# Side-chain requirements for a nanobody against an aminoglycoside phosphotransferase

A surface that mixes nonpolar helical side chains with charged groups and exposed loop backbone poses a chemical problem: a binder must cover the nonpolar parts without leaving polar groups buried and unpaired. Here that surface belongs to an aminoglycoside phosphotransferase from Micromonosporaceae, possibly a single domain of it, and the binder is a nanobody. All structures and changes in binding are computed predictions, with no experimental confirmation.

Target sequence: MGDLAWRHFPEAREQIADLVCTELQRAIDADRTPQPVDQFEYAVHAVGPLVRELGLVDLDRDLVRRFGLFCRDLLGYTGPDAYDVSYVLGMYVLDGLDGAPVVRAIRQVDPGLIDLVRARYPGMWVEE

Starting nanobody: EVQLVESGGGLVQAGGSLRLSCVASGIDYGLYFMAWYRQPPGNERDWVATIAPKGTYYADSVKGRFTVSRDNAKNTLYLQMNSLEPEDTATYYCWDPLRGIWGQGTLVTVSS

Co-folded model of the target and the binder:
Amino acid sequence: MGDLAWRHFPEAREQIADLVCTELQRAIDADRTPQPVDQFEYAVHAVGPLVRELGLVDLDRDLVRRFGLFCRDLLGYTGPDAYDVSYVLGMYVLDGLDGAPVVRAIRQVDPGLIDLVRARYPGMWVEE
Amino acid sequence: EVQLVESGGGLVQAGGSLRLSCVASGIDYGLYFMAWYRQPPGNERDWVATIAPKGTYYADSVKGRFTVSRDNAKNTLYLQMNSLEPEDTATYYCWDPLRGIWGQGTLVTVSS
Repeated sequence: MGDLAWRHFPEAREQIADLVCTELQRAIDADRTPQPVDQFEYAVHAVGPLVRELGLVDLDRDLVRRFGLFCRDLLGYTGPDAYDVSYVLGMYVLDGLDGAPVVRAIRQVDPGLIDLVRARYPGMWVEE
Repeated sequence: EVQLVESGGGLVQAGGSLRLSCVASGIDYGLYFMAWYRQPPGNERDWVATIAPKGTYYADSVKGRFTVSRDNAKNTLYLQMNSLEPEDTATYYCWDPLRGIWGQGTLVTVSS
């Protein structure tokens, strides 16, 4: 998640750097080998806040497009932690957007992402 | 696809110096977070040094003797190792913590 967030969201790079450097310092303080930052940390502290806040003022078509690419890259990942990555995306990023103005922006700019999220996460972003 | 390739290892006498390189290929953005690890013969990998946007970090055993640096134009990470000791004998690996990838390693042997 961190690599893809760094790639697609330059606005989040300071937050991503803080997360990585915090783990480095914690590992040094604990006299242990530094570990990869947990996927949850990237979702909660870097990606989620960025997406929720930028959709509130004006339609940011570029951010919506980059978020769509980010989601597709994450959901296309087939590595050993693919289930954990898809769970974290759904639980801590996508679920927090339900009913928000940003979902309306996504529907306007990237309706294919709506279809993808509904197919992958049954019951999410359902509007009748 | 991203790959990391270390080089510069070899045999050196105690008190000597070596400079290791780690060249990244297939990257679409620069090297912002890179680390050096080492695996002494018959032991687990130990952290050596990290370079990050906010600064550089070193294991206590190498502080003052080793310096990590990078050349973003060449996508290359360096480890300058001075005042080498026999306990520095190990295979040295570079690691990208953001991408979660390792290099293949380069062997450093320090003779007494």

Numbering is sequential along each chain and follows no antibody scheme. In the starting model, the binding loops CDR1 and CDR3 meet around target Trp6, while CDR2 lies along a helix bearing target Cys21, Leu24 and Ile28. The nanobody framework reaches the target loop around Pro34. Each variant is made from and compared with the reference, the best design so far.

## CDR1 and the surface around target Trp6

The variant combining p.Tyr32Arg and p.Leu98Met is predicted to bind worse than the starting design. In the reference, both binder residues rest against target Trp6, and Leu98 also meets target Gly2, Asp3 and Tyr42. The variant cannot be placed reliably on the target, so its contacts are unknown and neither mutation can be singled out.

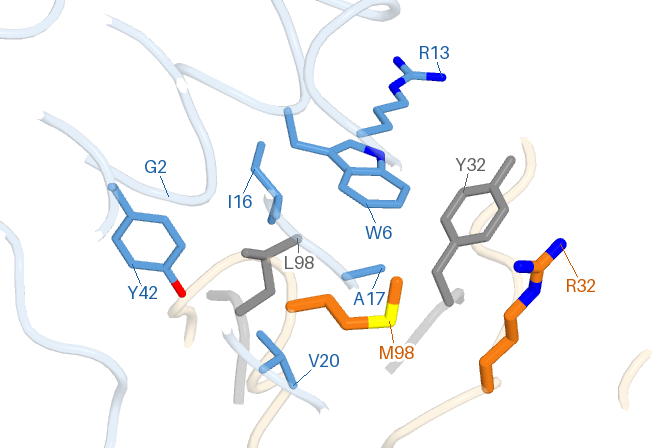
The p.Tyr32Arg and p.Leu98Met sites near target Trp6, Arg13 and Tyr42, with old side chains in gray, new ones in orange and target residues in blue. These views use one predicted model apiece and draw its polar contacts as dashes; some don't hold up in repeat predictions, and the text doesn't count them.

With p.Phe33Tyr, the design scores far below the reference. Binder Phe33 lies against target Trp6, Ala17 and Val20, whereas the tyrosine variant yields no dependable binding geometry. The added hydroxyl may lack both room and a polar partner on this nonpolar patch.

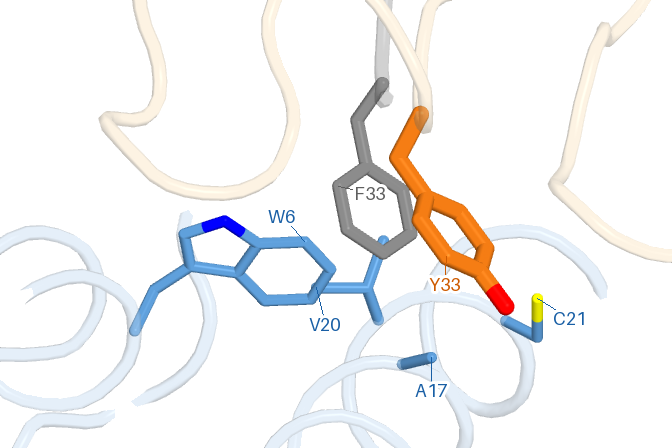
The p.Phe33Tyr mutation beside target Trp6, Ala17, Val20 and Cys21.

The mutation p.Phe33Pro gives a large predicted gain and is carried forward. Proline touches the same three target residues as phenylalanine, suggesting that a compact ring with a constrained backbone fits the patch more comfortably. Binder Pro53 now reaches target Ala17, and binder Leu98 reaches target Ile16. The gain comes even though binder Asp28 loses its salt bridge to target Arg7, binder Tyr29 leaves target Asp3, and binder Asp46 approaches the like-charged target Asp31.

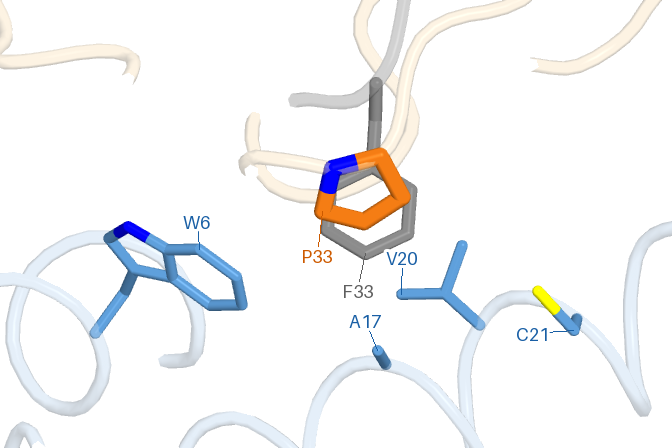
The p.Phe33Pro mutation beside target Trp6, Ala17, Val20 and Cys21.

## CDR3 and the target loop around Pro36

Together, p.Leu31Val and p.Gly100Tyr are predicted to weaken binding greatly. Valine only grazes target Trp6, which leucine contacts, while tyrosine lies against target Gln35 and Pro36, where glycine makes little contact. Binder Trp95 loses those same two partners, and binder Trp102 loses target Pro34. The new ring may displace existing packing, although this pair alone cannot separate the two mutations.

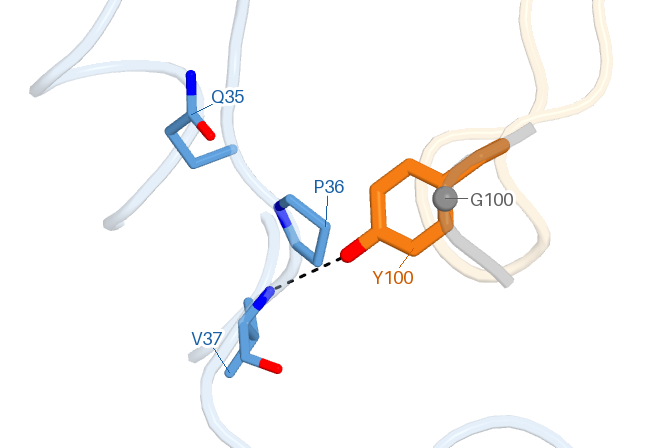
The p.Gly100Tyr mutation with target Gln35, Pro36 and Val37.

The p.Gly100Arg variant is predicted to bind better and becomes the reference. Where glycine only brushes target Pro36, arginine runs along Pro36 and Gln39, hydrogen-bonds to the backbone of target Val37 and forms a salt bridge with target Asp81. Its long stem and charged tip appear well matched to this loop surface. Binder Trp47 and Thr50 also gain contact with target Leu24, and binder Asp46 no longer sits close to target Asp31.

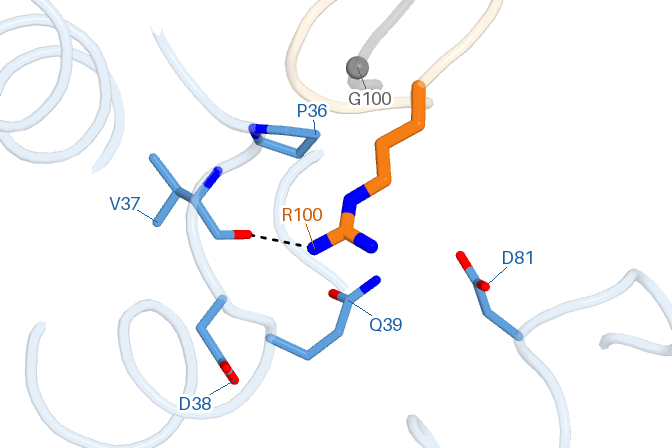
The p.Gly100Arg mutation with target Pro36, Val37, Gln39 and Asp81.

## The target helices around Cys21 and Asp3

Pairing p.Lys54Arg with p.Arg99Met produces a predicted loss. Binder Arg54 keeps the salt bridge that lysine makes to target Asp18 and adds contact with target Cys21. Binder Met99 still touches target Asp3 but gives up the salt bridge to it, along with a like-charge approach to target Arg7. These mixed changes do not reveal which mutation is responsible.

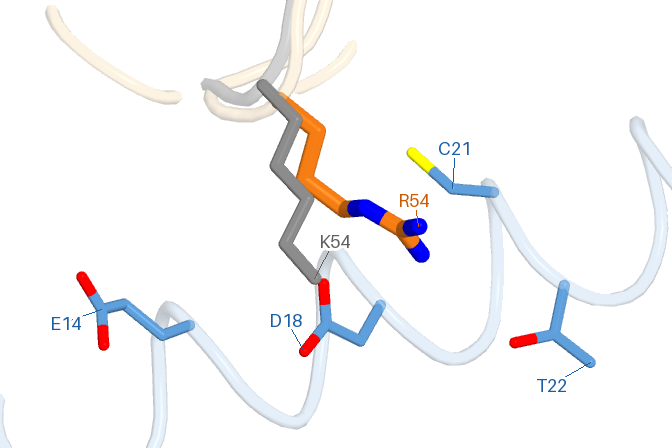
The p.Lys54Arg mutation near target Glu14, Asp18 and Cys21.

On its own, p.Ala52Tyr is expected to hurt substantially. Alanine scarcely reaches target Cys21, whereas tyrosine contacts both Cys21 and Ala17, and binder Lys54 gains a salt bridge to target Glu14. The added contacts do not explain the loss, though the ring may be too bulky to sit comfortably against the helix.

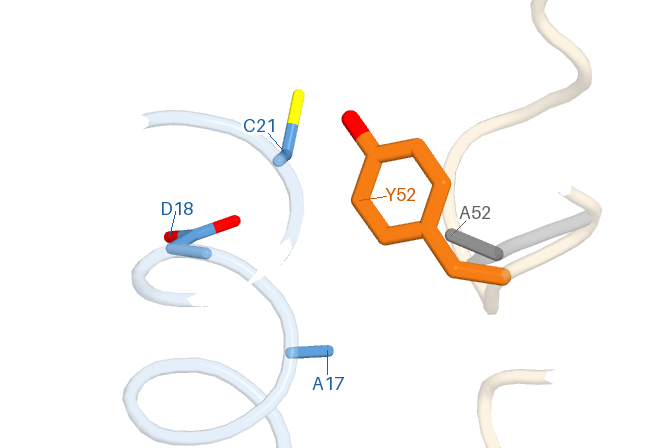
The p.Ala52Tyr mutation facing target Ala17, Asp18 and Cys21.

The combination of p.Ala52Val and p.Arg99Ala is predicted to strengthen binding, and both mutations join the reference. Valine makes fuller contact with target Cys21 than alanine does. Binder Ala99 stays against target Asp3, shedding both the salt bridge and the positive charge near target Arg7. Elsewhere, binder Asp28 pairs with target Arg13, and binder Tyr37 hydrogen-bonds to the backbone of target Pro34. Closer packing or reduced repulsion could contribute, but neither mutation is isolated.

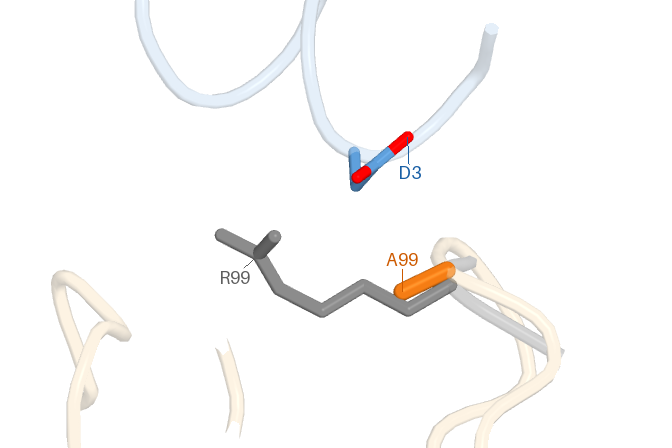
The p.Arg99Ala mutation next to target Asp3.

## Nonpolar contacts and the neighboring loops

A variant carrying p.Tyr32Phe and p.Leu98Ala scores far below the reference. No trustworthy model of its complex emerges. In the reference, binder Tyr32 touches target Trp6, and binder Leu98 sits among target Gly2, Asp3, Trp6, Ile16 and Tyr42. Shortening leucine plausibly leaves a cavity, but loss of the tyrosine hydroxyl may also matter.

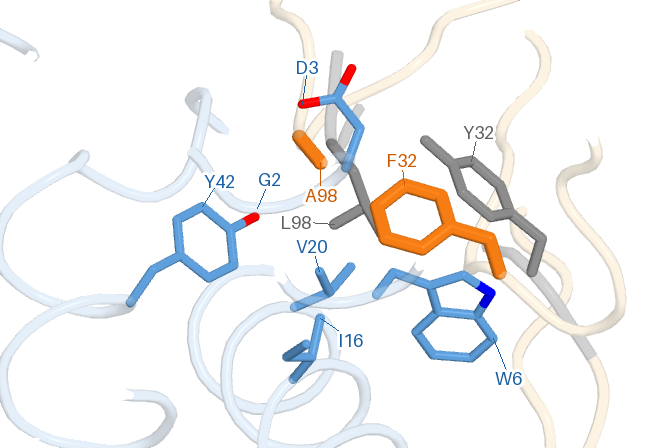
The p.Tyr32Phe and p.Leu98Ala mutations around target Trp6, Ile16 and Tyr42.

Predicted binding is essentially unchanged by p.Tyr57Ile, and the reference keeps tyrosine. Isoleucine retains contact with target Leu24 but not Ile28, and binder Tyr37 loses its hydrogen bond to the target backbone. Both interactions therefore appear dispensable in this setting.

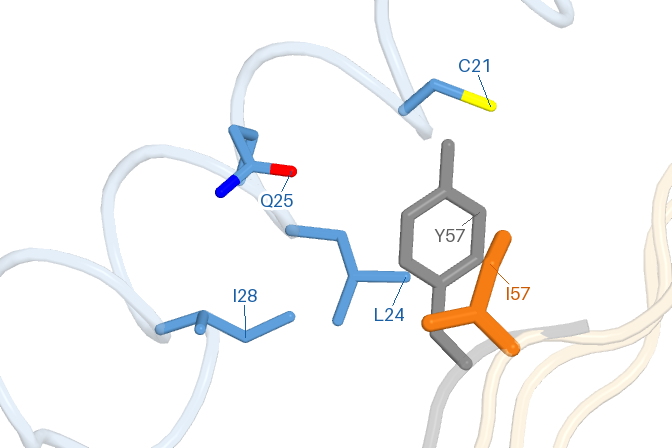
The p.Tyr57Ile mutation alongside target Leu24, Gln25 and Ile28.

Introducing p.Leu98Ser with p.Ala99Gly leads to a large predicted loss. Of leucine's target partners, serine keeps only Gly2, with which it forms a backbone-to-backbone hydrogen bond. Glycine largely loses alanine's contact with target Asp3, and binder Arg100 no longer bonds to target Val37. Lost nonpolar packing is a likely cause, perhaps compounded by a more flexible CDR3.

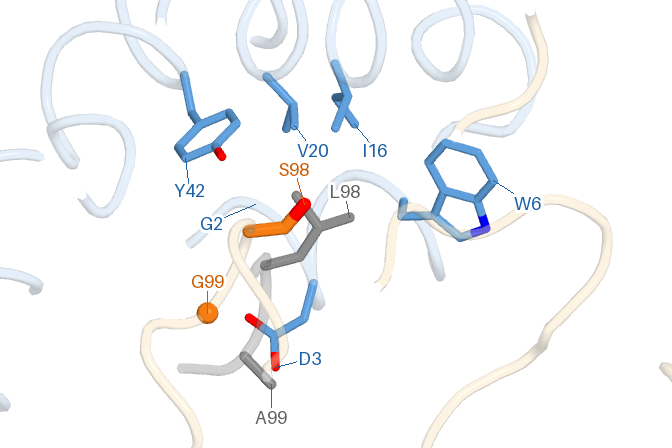
The p.Leu98Ser and p.Ala99Gly mutations near target Gly2, Asp3 and Trp6.

With p.Tyr57Asp and p.Arg100Gln, the nanobody is predicted to bind much worse. Aspartate gives up target Leu24 and Ile28 and finds no stable partner. Glutamine keeps target Pro36 but loses the interactions with Val37, Gln39 and Asp81, and binder Trp47 leaves target Leu24 and Pro34. Placing a charge by a nonpolar patch and removing one from a salt bridge could each be costly.

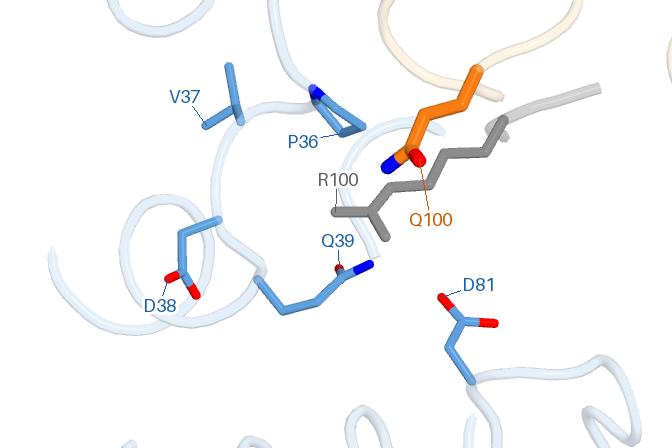
The p.Arg100Gln mutation with target Pro36, Val37, Gln39 and Asp81.

Taken alone, p.Leu31Val scores about level with the reference and is not retained. Valine contacts target Trp6 as leucine does, although binder Asp28 loses its salt bridge to target Arg13. This tolerance points to binder Tyr100 as the likelier cause of the earlier paired loss, with the caveat that the reference has since changed.

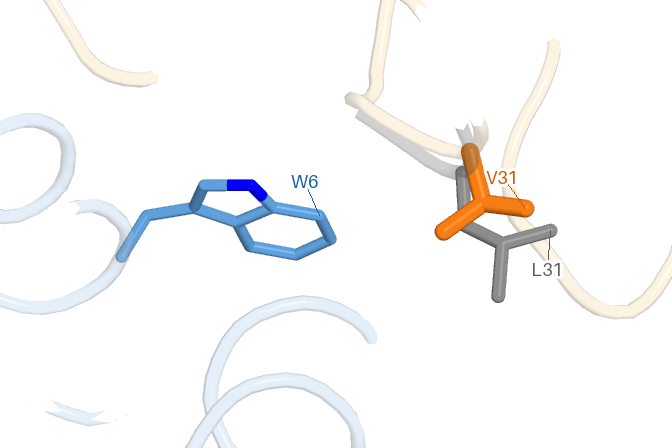
The p.Leu31Val mutation against target Trp6.

The mutation p.Val52Tyr is predicted to weaken binding. Both side chains contact target Cys21, so the contacts offer no explanation. Tyrosine has now scored below both alanine and valine at this position, consistent with limited room beside the helix.

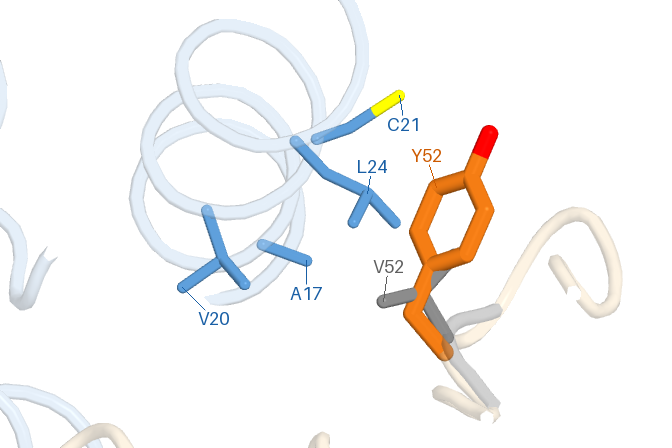
The p.Val52Tyr mutation facing target Ala17, Val20, Cys21 and Leu24.

For p.Leu98Phe, the result is a large predicted loss. Phenylalanine keeps all of leucine's target partners and adds Val20, but binder Leu31 loses target Trp6 and binder Arg100 loses target Gln39. The larger, flatter side chain may fit only by pushing neighboring parts of the interface apart.

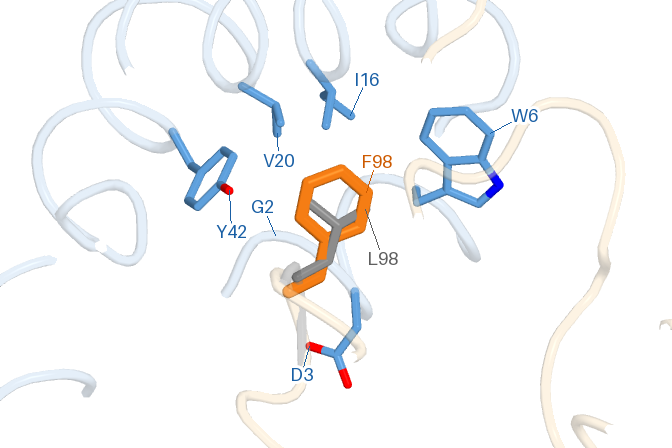
The p.Leu98Phe mutation among target Trp6, Ile16, Val20 and Tyr42.

Jointly, p.Val52His and p.Arg100Gly are expected to hurt severely. Histidine extends valine's contact with target Cys21 to Ala17 and Val20, and hydrogen-bonds to the Ala17 backbone. Glycine makes no lasting contact, forfeiting arginine's packing, hydrogen bond and salt bridge. The earlier gain from arginine suggests that its removal contributes, while the effect of histidine remains unresolved.

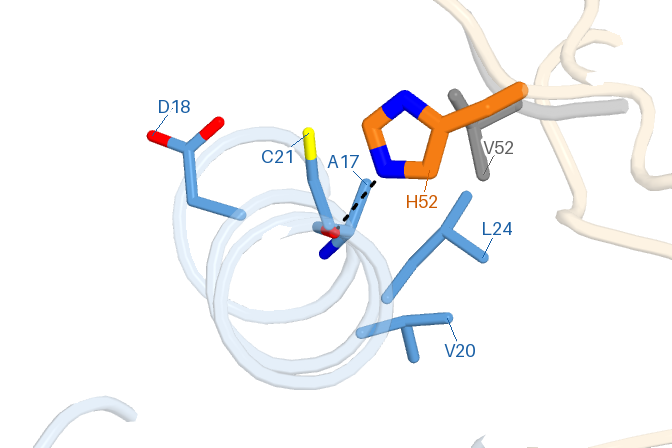
The p.Val52His mutation facing target Ala17, Val20 and Cys21.

## The interface as a whole

The best design carries p.Phe33Pro, p.Ala52Val, p.Arg99Ala and p.Gly100Arg. It is predicted to bind far better than the starting nanobody, and its interface is modelled with confidence.

Final nanobody: EVQLVESGGGLVQAGGSLRLSCVASGIDYGLYPMAWYRQPPGNERDWVATIVPKGTYYADSVKGRFTVSRDNAKNTLYLQMNSLEPEDTATYYCWDPLARIWGQGTLVTVSS

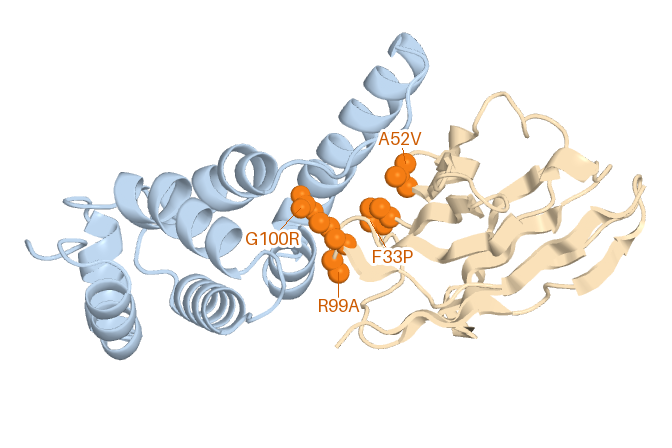
The final complex, with the target in pale blue, the binder in pale orange and side chains that differ from the start as orange spheres.

The predictions favor closely fitting nonpolar side chains around target Trp6. At binder position 33, proline does much better than phenylalanine, and tyrosine does much worse. At binder position 98, leucine is preferred: every variant replacing it scores lower, although only phenylalanine is tested alone. At binder position 100, the favored residue is arginine, which can lie along the target's Pro36 loop, bond to its backbone and reach Asp81.

Along the helix bearing target Cys21, the predictions favor a small side chain at binder position 52, with valine there and alanine at position 99 supported as a pair. Binder positions 31 and 57 are more permissive, accepting valine and isoleucine, respectively.

The changes to avoid, on these predictions, are tyrosine at binder position 52, aromatic rings at 33, 98 and probably 100, and combinations that shorten Leu98 or remove Arg100. Several bulkier variants add contacts yet score lower, so this target appears to reward a side chain that fits without disturbing its neighbors.